User: What chemical problem does this site pose? The target is a type II toxin-antitoxin system RelE/ParE family toxin from Kaistella sp., possibly a single domain of it, and I have an 87-residue minibinder.

Target: MEFRVKLSDKAKNDFQNILNFYEPIREGLGFEVQDEVLTYLDSLKNDAYIYQKRIEDIRSCFTKRFHFGIFYFIDETEKIIRVIGIINTKEDIQKIKNRYKK

Starting binder: QSSRAFIRSLLRGLARFLARLARRLRRRGDPESARRVEAVAERVRAAEADPSIDVEETFEQAERVLRDHPDERAGERFVRRAVRFIQ

Predicted complex (target, then binder):
């Protein structure tokens, strides 16, 4: 059974900010990062359970080339993978905790 | 509603990719292919700015032009994945 993947507003901002951060370094680099992240987001539709829980019910997968963490939880009732963060592993992971709390 | 911000981000990344491809094609001496790619890039930018433009058709137009440039497989893969996310 395939789950749908939905990004929170903050995760959408994370994804958009990839262009803002990487394009000044080198034209086209932001696209490469976004493409890799999108690859992993797409894989969650069928593979979300293979990644370990890191914080309570929040699971994470990590992109291979650019080392982004994709943080999500599984909404079993709605059959939705809810992505709450897309951050470089150099950033403080505690910001993901703050997004998960009510 | 917030889906529009994600779609705009996808369109923005794609438009920049297509613009780079067009510049490479001009440098390689293929201005006819560059013009075709530039036309699609303009449509992608228009869809980013105007929500009344059909985004799925815009991505499909980009996919078709990218098929003519198989050494740019990253662009074609990106478009296919983007279409899947426009649920």
């Amino acid at each position: 059974m395939e789950f749908r993947v939905k990004l929170s507003d903050k995760a959408k901002n994370d994804f958009q900010n990839i262009l803002n951060f990487y394009e000044p370094i080198r034209e086209g680099l932001g696209f490469e990062v976004q493409d890799e992240v999108l690859t992993y987001l797409d894989s969650l539709k069928n593979d979300a359970y293979i990644y370990q829980k890191r914080i309570e019910d929040i699971r994470s997968c990590f992109t291979k080339r650019f080392h982004f963490g994709i943080f999500y939880f599984i909404d079993e009732t709605e059959k939705i993978i809810r992505v709450i963060g897309i951050i470089n592993t150099k950033e403080d992971i505690q910001k993901i905790k703050n997004r998960y709390k009510k | 509603q917030s889906s529009r911000a994600f779609i705009r981000s996808l369109l923005r990344g794609l438009a920049r990719f297509l613009a780079r491809l067009a510049r490479r094609l001009r440098r390689r001496g293929d201005p006819e292919s560059a013009r075709r790619v530039e036309a699609v890039a303009e449509r992608v930018r228009a869809a980013e700015a105007d929500p009344s433009i059909d985004v799925e058709e815009t991505f499909e137009q980009a996919e078709r032009v990218l098929r003519d440039h198989p050494d740019e497989r990253a662009g074609e893969r990106f478009v296919r994945r983007a279409v899947r996310f426009i649920q």

Reply: The binder must cover hydrophobic side chains, including the target's F15, F31 and L38, while accommodating charged neighbors such as E27, D42 and K45. It approaches mainly with helices 1 and 4. All structures and binding effects here are predictions, not measurements. Each mutant is compared with the template, meaning the best design so far.

User: Does the binder gain or lose affinity with R20G and G75K?

Reply: It loses predicted affinity. In helix 1, R20 lies against the target's E27 and G28, and glycine gives that up. In helix 4, K75 reaches target F31 better than glycine does, but the pair is a net loss.

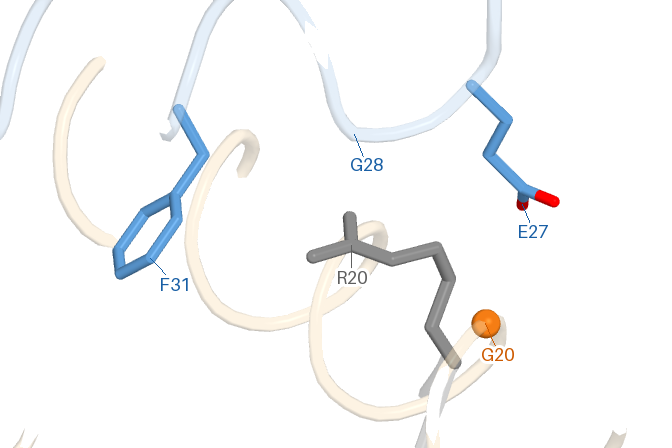
R20G near target E27, G28 and F31, with the old side chain gray, the new one orange and target residues blue. Only one of the repeated predictions is pictured each time, with dashes for its possible hydrogen bonds; a bond that most other predictions lack is treated as absent in the text.

User: Would F78Y, in helix 4, tighten or loosen the grip?

Reply: Loosen it sharply, by prediction. F78 nestles among target F31, Q34, D35 and L38, and with tyrosine no reliable pose emerges. The added hydroxyl may be hard to accommodate in this template.

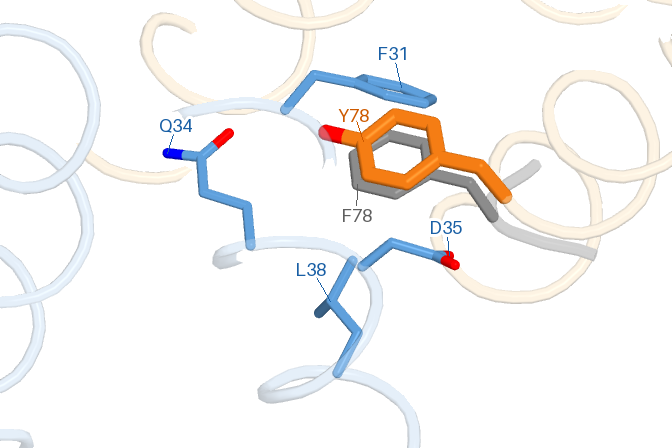
F78Y with target F31, Q34, D35 and L38.

User: Before I order S2E with F17S, does it hurt binding?

Reply: Yes, predicted binding suffers badly. S2, in the opening loop, hydrogen-bonds to target D9, which could repel glutamate. F17, in helix 1, rests on target F31, which serine would hardly cover. The mutant has no dependable pose, and either substitution could be responsible.

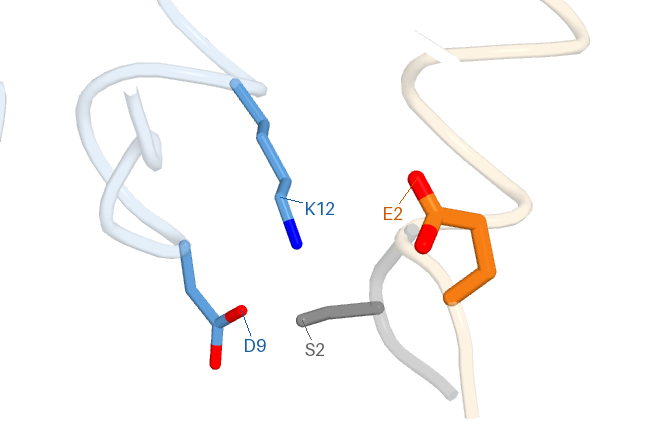
S2E, overlaid on the earlier pose, near target D9 and K12.

User: Does F85Q gain or lose affinity?

Reply: The model predicts a large loss. F85, in helix 4, touches target V5, L38, L41 and D42. Polar glutamine probably suits this mostly oily patch poorly, and the docking becomes uncertain.

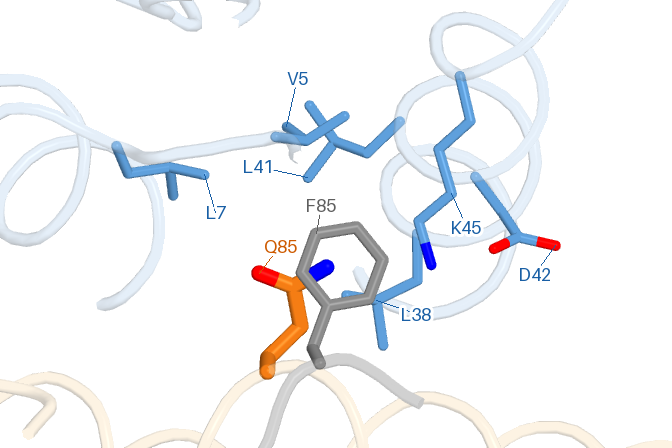
F85Q with target V5, L7, L38, L41, D42 and K45.

User: Would S3T with F17I tighten or loosen the grip?

Reply: Loosen it greatly, in the model, leaving no trustworthy pose. Loop residue S3 only grazes target K12. Isoleucine keeps position 17 hydrophobic but lacks a flat ring to lay against target F31, a plausible though unisolated cause.

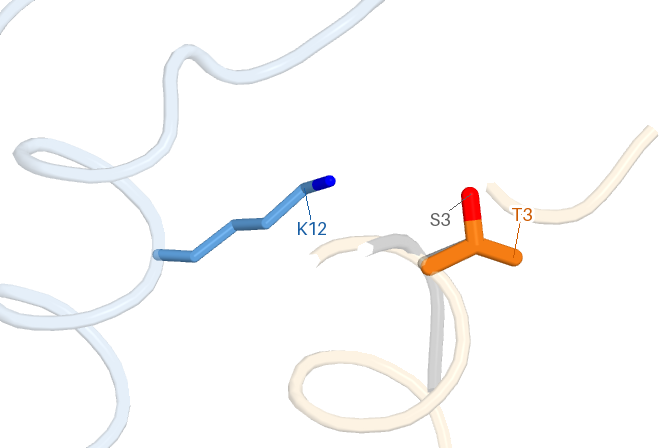
S3T, overlaid on the earlier pose, near target K12.

User: Do E48A and E56L hurt binding?

Reply: Yes, predicted binding suffers. These positions, in helices 2 and 3, make no lasting target contact before or after. Elsewhere, binder R20 and R24 gain salt bridges while S9 and R12 lose contacts, so the effect seems indirect.

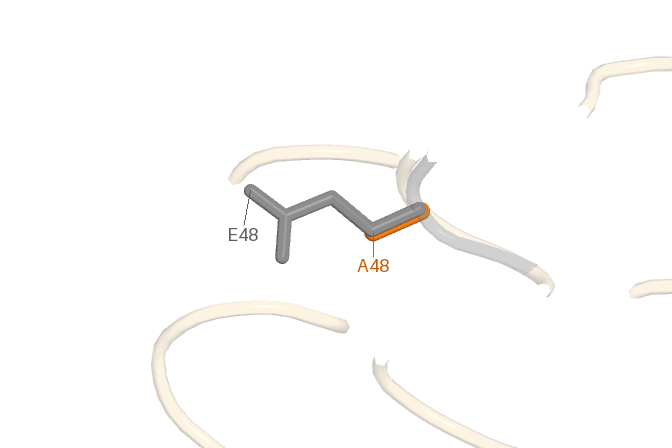
E48A, with the earlier binder overlaid on the new pose and no target residue near enough to draw.

User: Does F17I with R23K gain or lose affinity?

Reply: It loses heavily, by prediction, with no convincing pose. Lysine keeps the charge that helix 1's R23 uses to pair with target E27. Suspicion therefore falls on losing the F17 ring, though no mutant changes it alone.

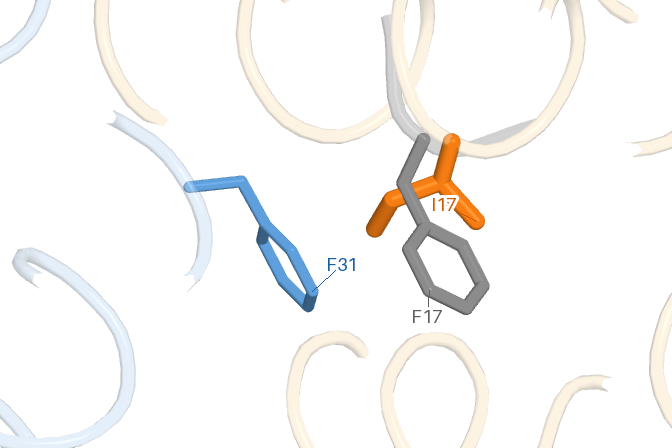
F17I beside target F31.

User: Would R16S, in helix 1, tighten or loosen the grip?

Reply: Tighten it, the model says. Arginine leans on target E23, whereas serine hydrogen-bonds to it. Binder R12 gains a hydrogen bond to target N20, and R77 a salt bridge to D35, although S9 leaves F15. The shorter side chain may let the helices settle better. This becomes the template.

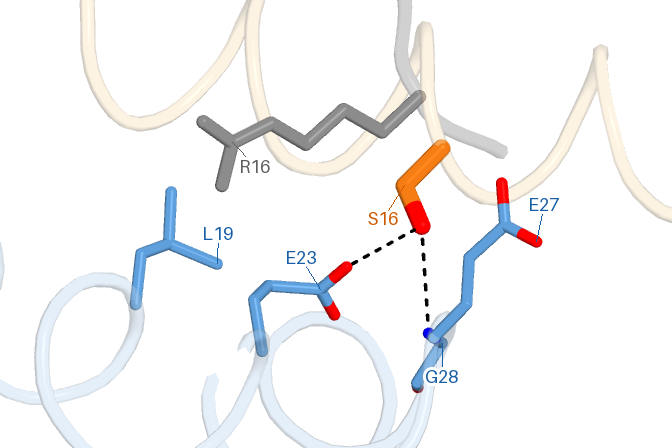
R16S with target L19, E23, E27 and G28.

User: On this template, does F78Y hurt binding?

Reply: No, it is predicted to be essentially neutral. Tyrosine keeps the packing on target F31, D35 and L38 and hydrogen-bonds to Q34, while binder S9 loses its bond to Q34 and R81 its salt bridge to D42. Tolerance for the hydroxyl evidently depends on the background. F78 stays.

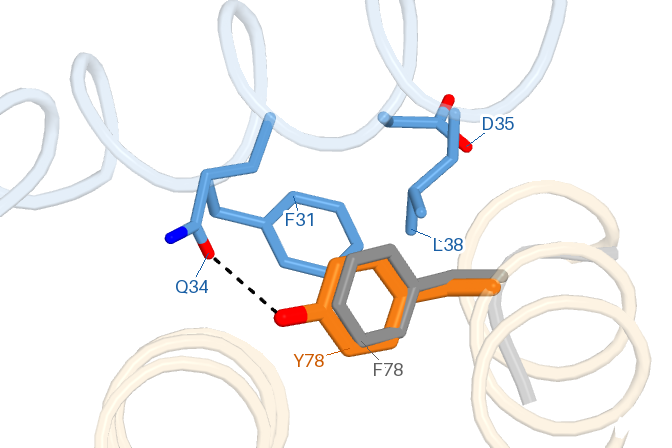
F78Y with target F31, Q34, D35 and L38.

User: Does F17T with R81N gain or lose affinity?

Reply: It loses much of its predicted affinity, and no pose is credible. Besides the ring on target F31, it removes helix 4's R81, which lies along L38, hydrogen-bonds to T39 and pairs with D42. Asparagine is shorter and uncharged, but the two effects cannot be separated.

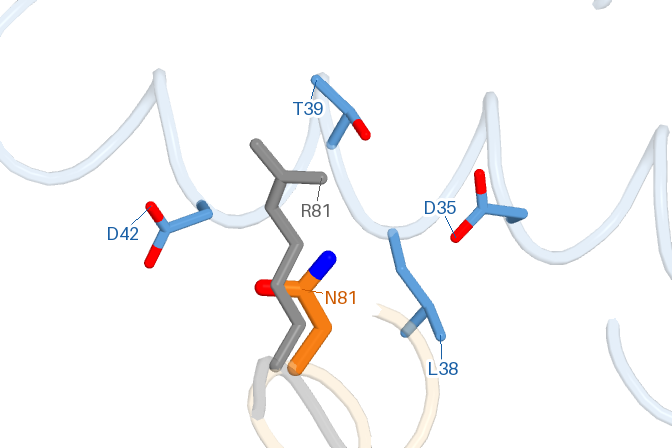
R81N with target D35, L38, T39 and D42.

User: Would F85L tighten or loosen the grip?

Reply: It is expected to tighten it. Leucine keeps target V5 and L38 but lets go of L41, so the contacts do not explain the gain. Unlike glutamine it stays hydrophobic, and it may fit more easily than a ring. F85L joins the template.

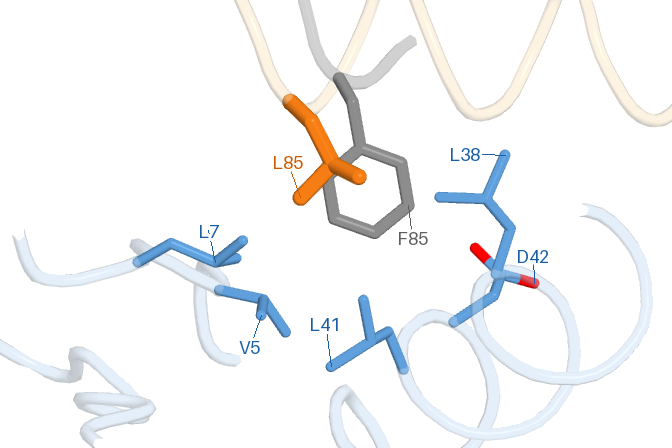
F85L with target V5, L7, L38, L41 and D42.

User: Does R12I, in helix 1, hurt binding?

Reply: Yes, predicted binding suffers severely. Isoleucine still touches target L19 but cannot make arginine's hydrogen bond to N20. The bonds from binder S9 to Q34 and S16 to E23 also vanish, suggesting that R12 steadies this stretch.

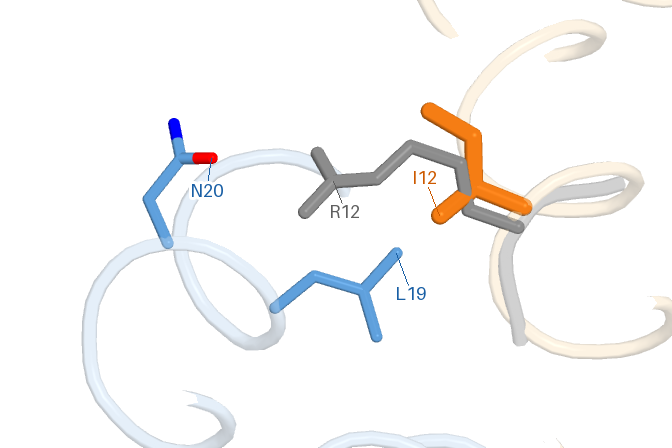
R12I with target L19 and N20.

User: Does R81F with R84E, both in helix 4, gain or lose affinity?

Reply: It gains predicted affinity. F81 gives up arginine's polar bonds but spreads across target V5, L38, L41, D42 and K45. R84 pairs with D42 yet sits near the like-charged K45; E84 instead forms a salt bridge with K45 and a hydrogen bond to the V5 backbone. Binder R80 takes over D42, while the N-terminal end loses some contacts. Both substitutions enter the template, sharing the credit.

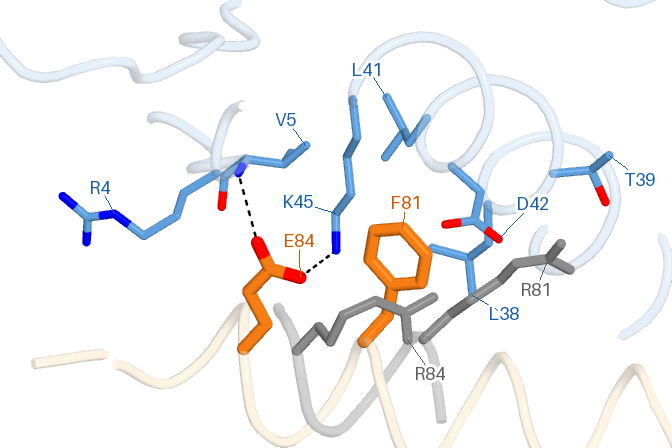
R81F and R84E with target R4, V5, L38, T39, L41, D42 and K45.

User: Would Q87E tighten or loosen the grip?

Reply: Neither, the prediction suggests. Either terminal residue merely brushes target K6, probably too loosely for the charge to matter. Q87 stays.

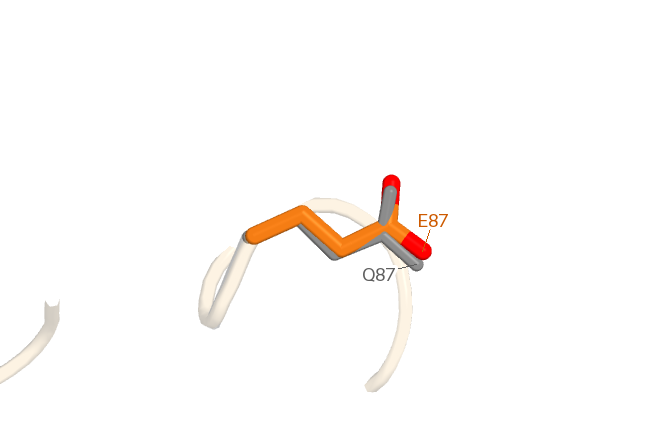
Q87E, with no target residue near enough to draw.

User: Does F78H hurt binding?

Reply: Yes, predicted binding drops steeply. Histidine keeps target F31 and L38 and adds Q34 and D35, but binder F81 and E84 both lose V5. The polar ring may shift helix 4 unfavorably despite having more neighbors.

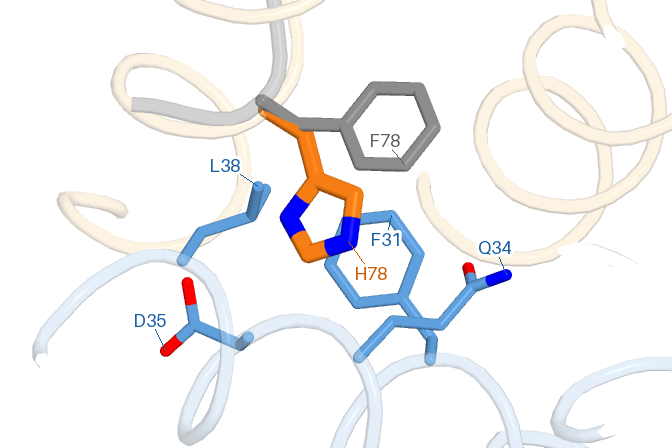
F78H with target F31, Q34, D35 and L38.

User: Does R77G with F78A, both in helix 4, gain or lose affinity?

Reply: Neither; predicted affinity is about conserved. Glycine abandons R77's contacts with target D35, L38 and T39, and alanine leaves F31, touching L38 and T39. Meanwhile binder S2, S3 and F6 regain target D9, K12 and L7, perhaps compensating. The ring at 78 thus looks dispensable in this pairing. The template stands.

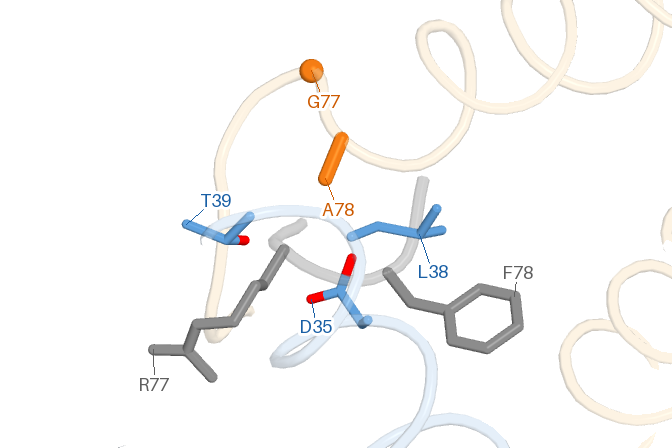
F78A and R77G near target D35, L38 and T39, with the earlier binder overlaid on the new pose.

User: Which design is best overall?

Reply: The one carrying R16S, R81F, R84E and F85L, predicted to bind far better than the start, with a confidently modelled interface.

Final binder: QSSRAFIRSLLRGLASFLARLARRLRRRGDPESARRVEAVAERVRAAEADPSIDVEETFEQAERVLRDHPDERAGERFVRFAVELIQ

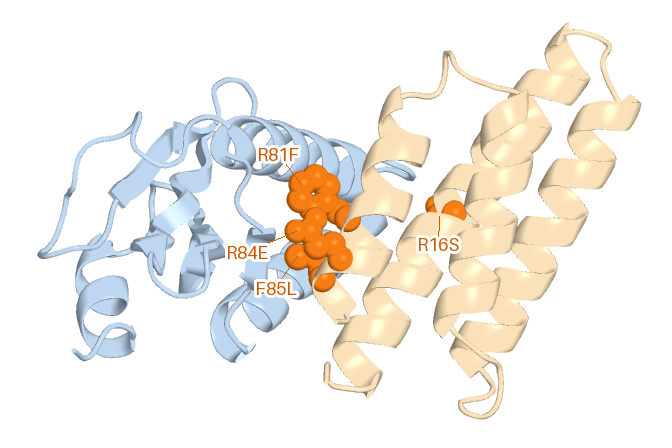
The final complex, with the target pale blue, the binder pale orange and side chains that differ from the start as orange spheres.

User: What does this target want from a binder?

Reply: On helix 1, the predictions favor a small polar residue at 16 and an arginine at 12 reaching target N20. They support keeping F17 against F31 and arginines 20 and 23 near E27, though these were only changed in pairs. Binder F6 and L10 cover F15 but are untested.

On helix 4, they favor leucine at 85, and phenylalanine at 81 over the V5, L38 and L41 patch together with glutamate at 84 facing K45. Arginines 77 and 80 complement target D35 and D42, and phenylalanine is a dependable choice at 78.

They argue against glutamine at 85, isoleucine at 12, histidine at 78, and assuming that tyrosine at 78 or substitutions away from the interface are harmless.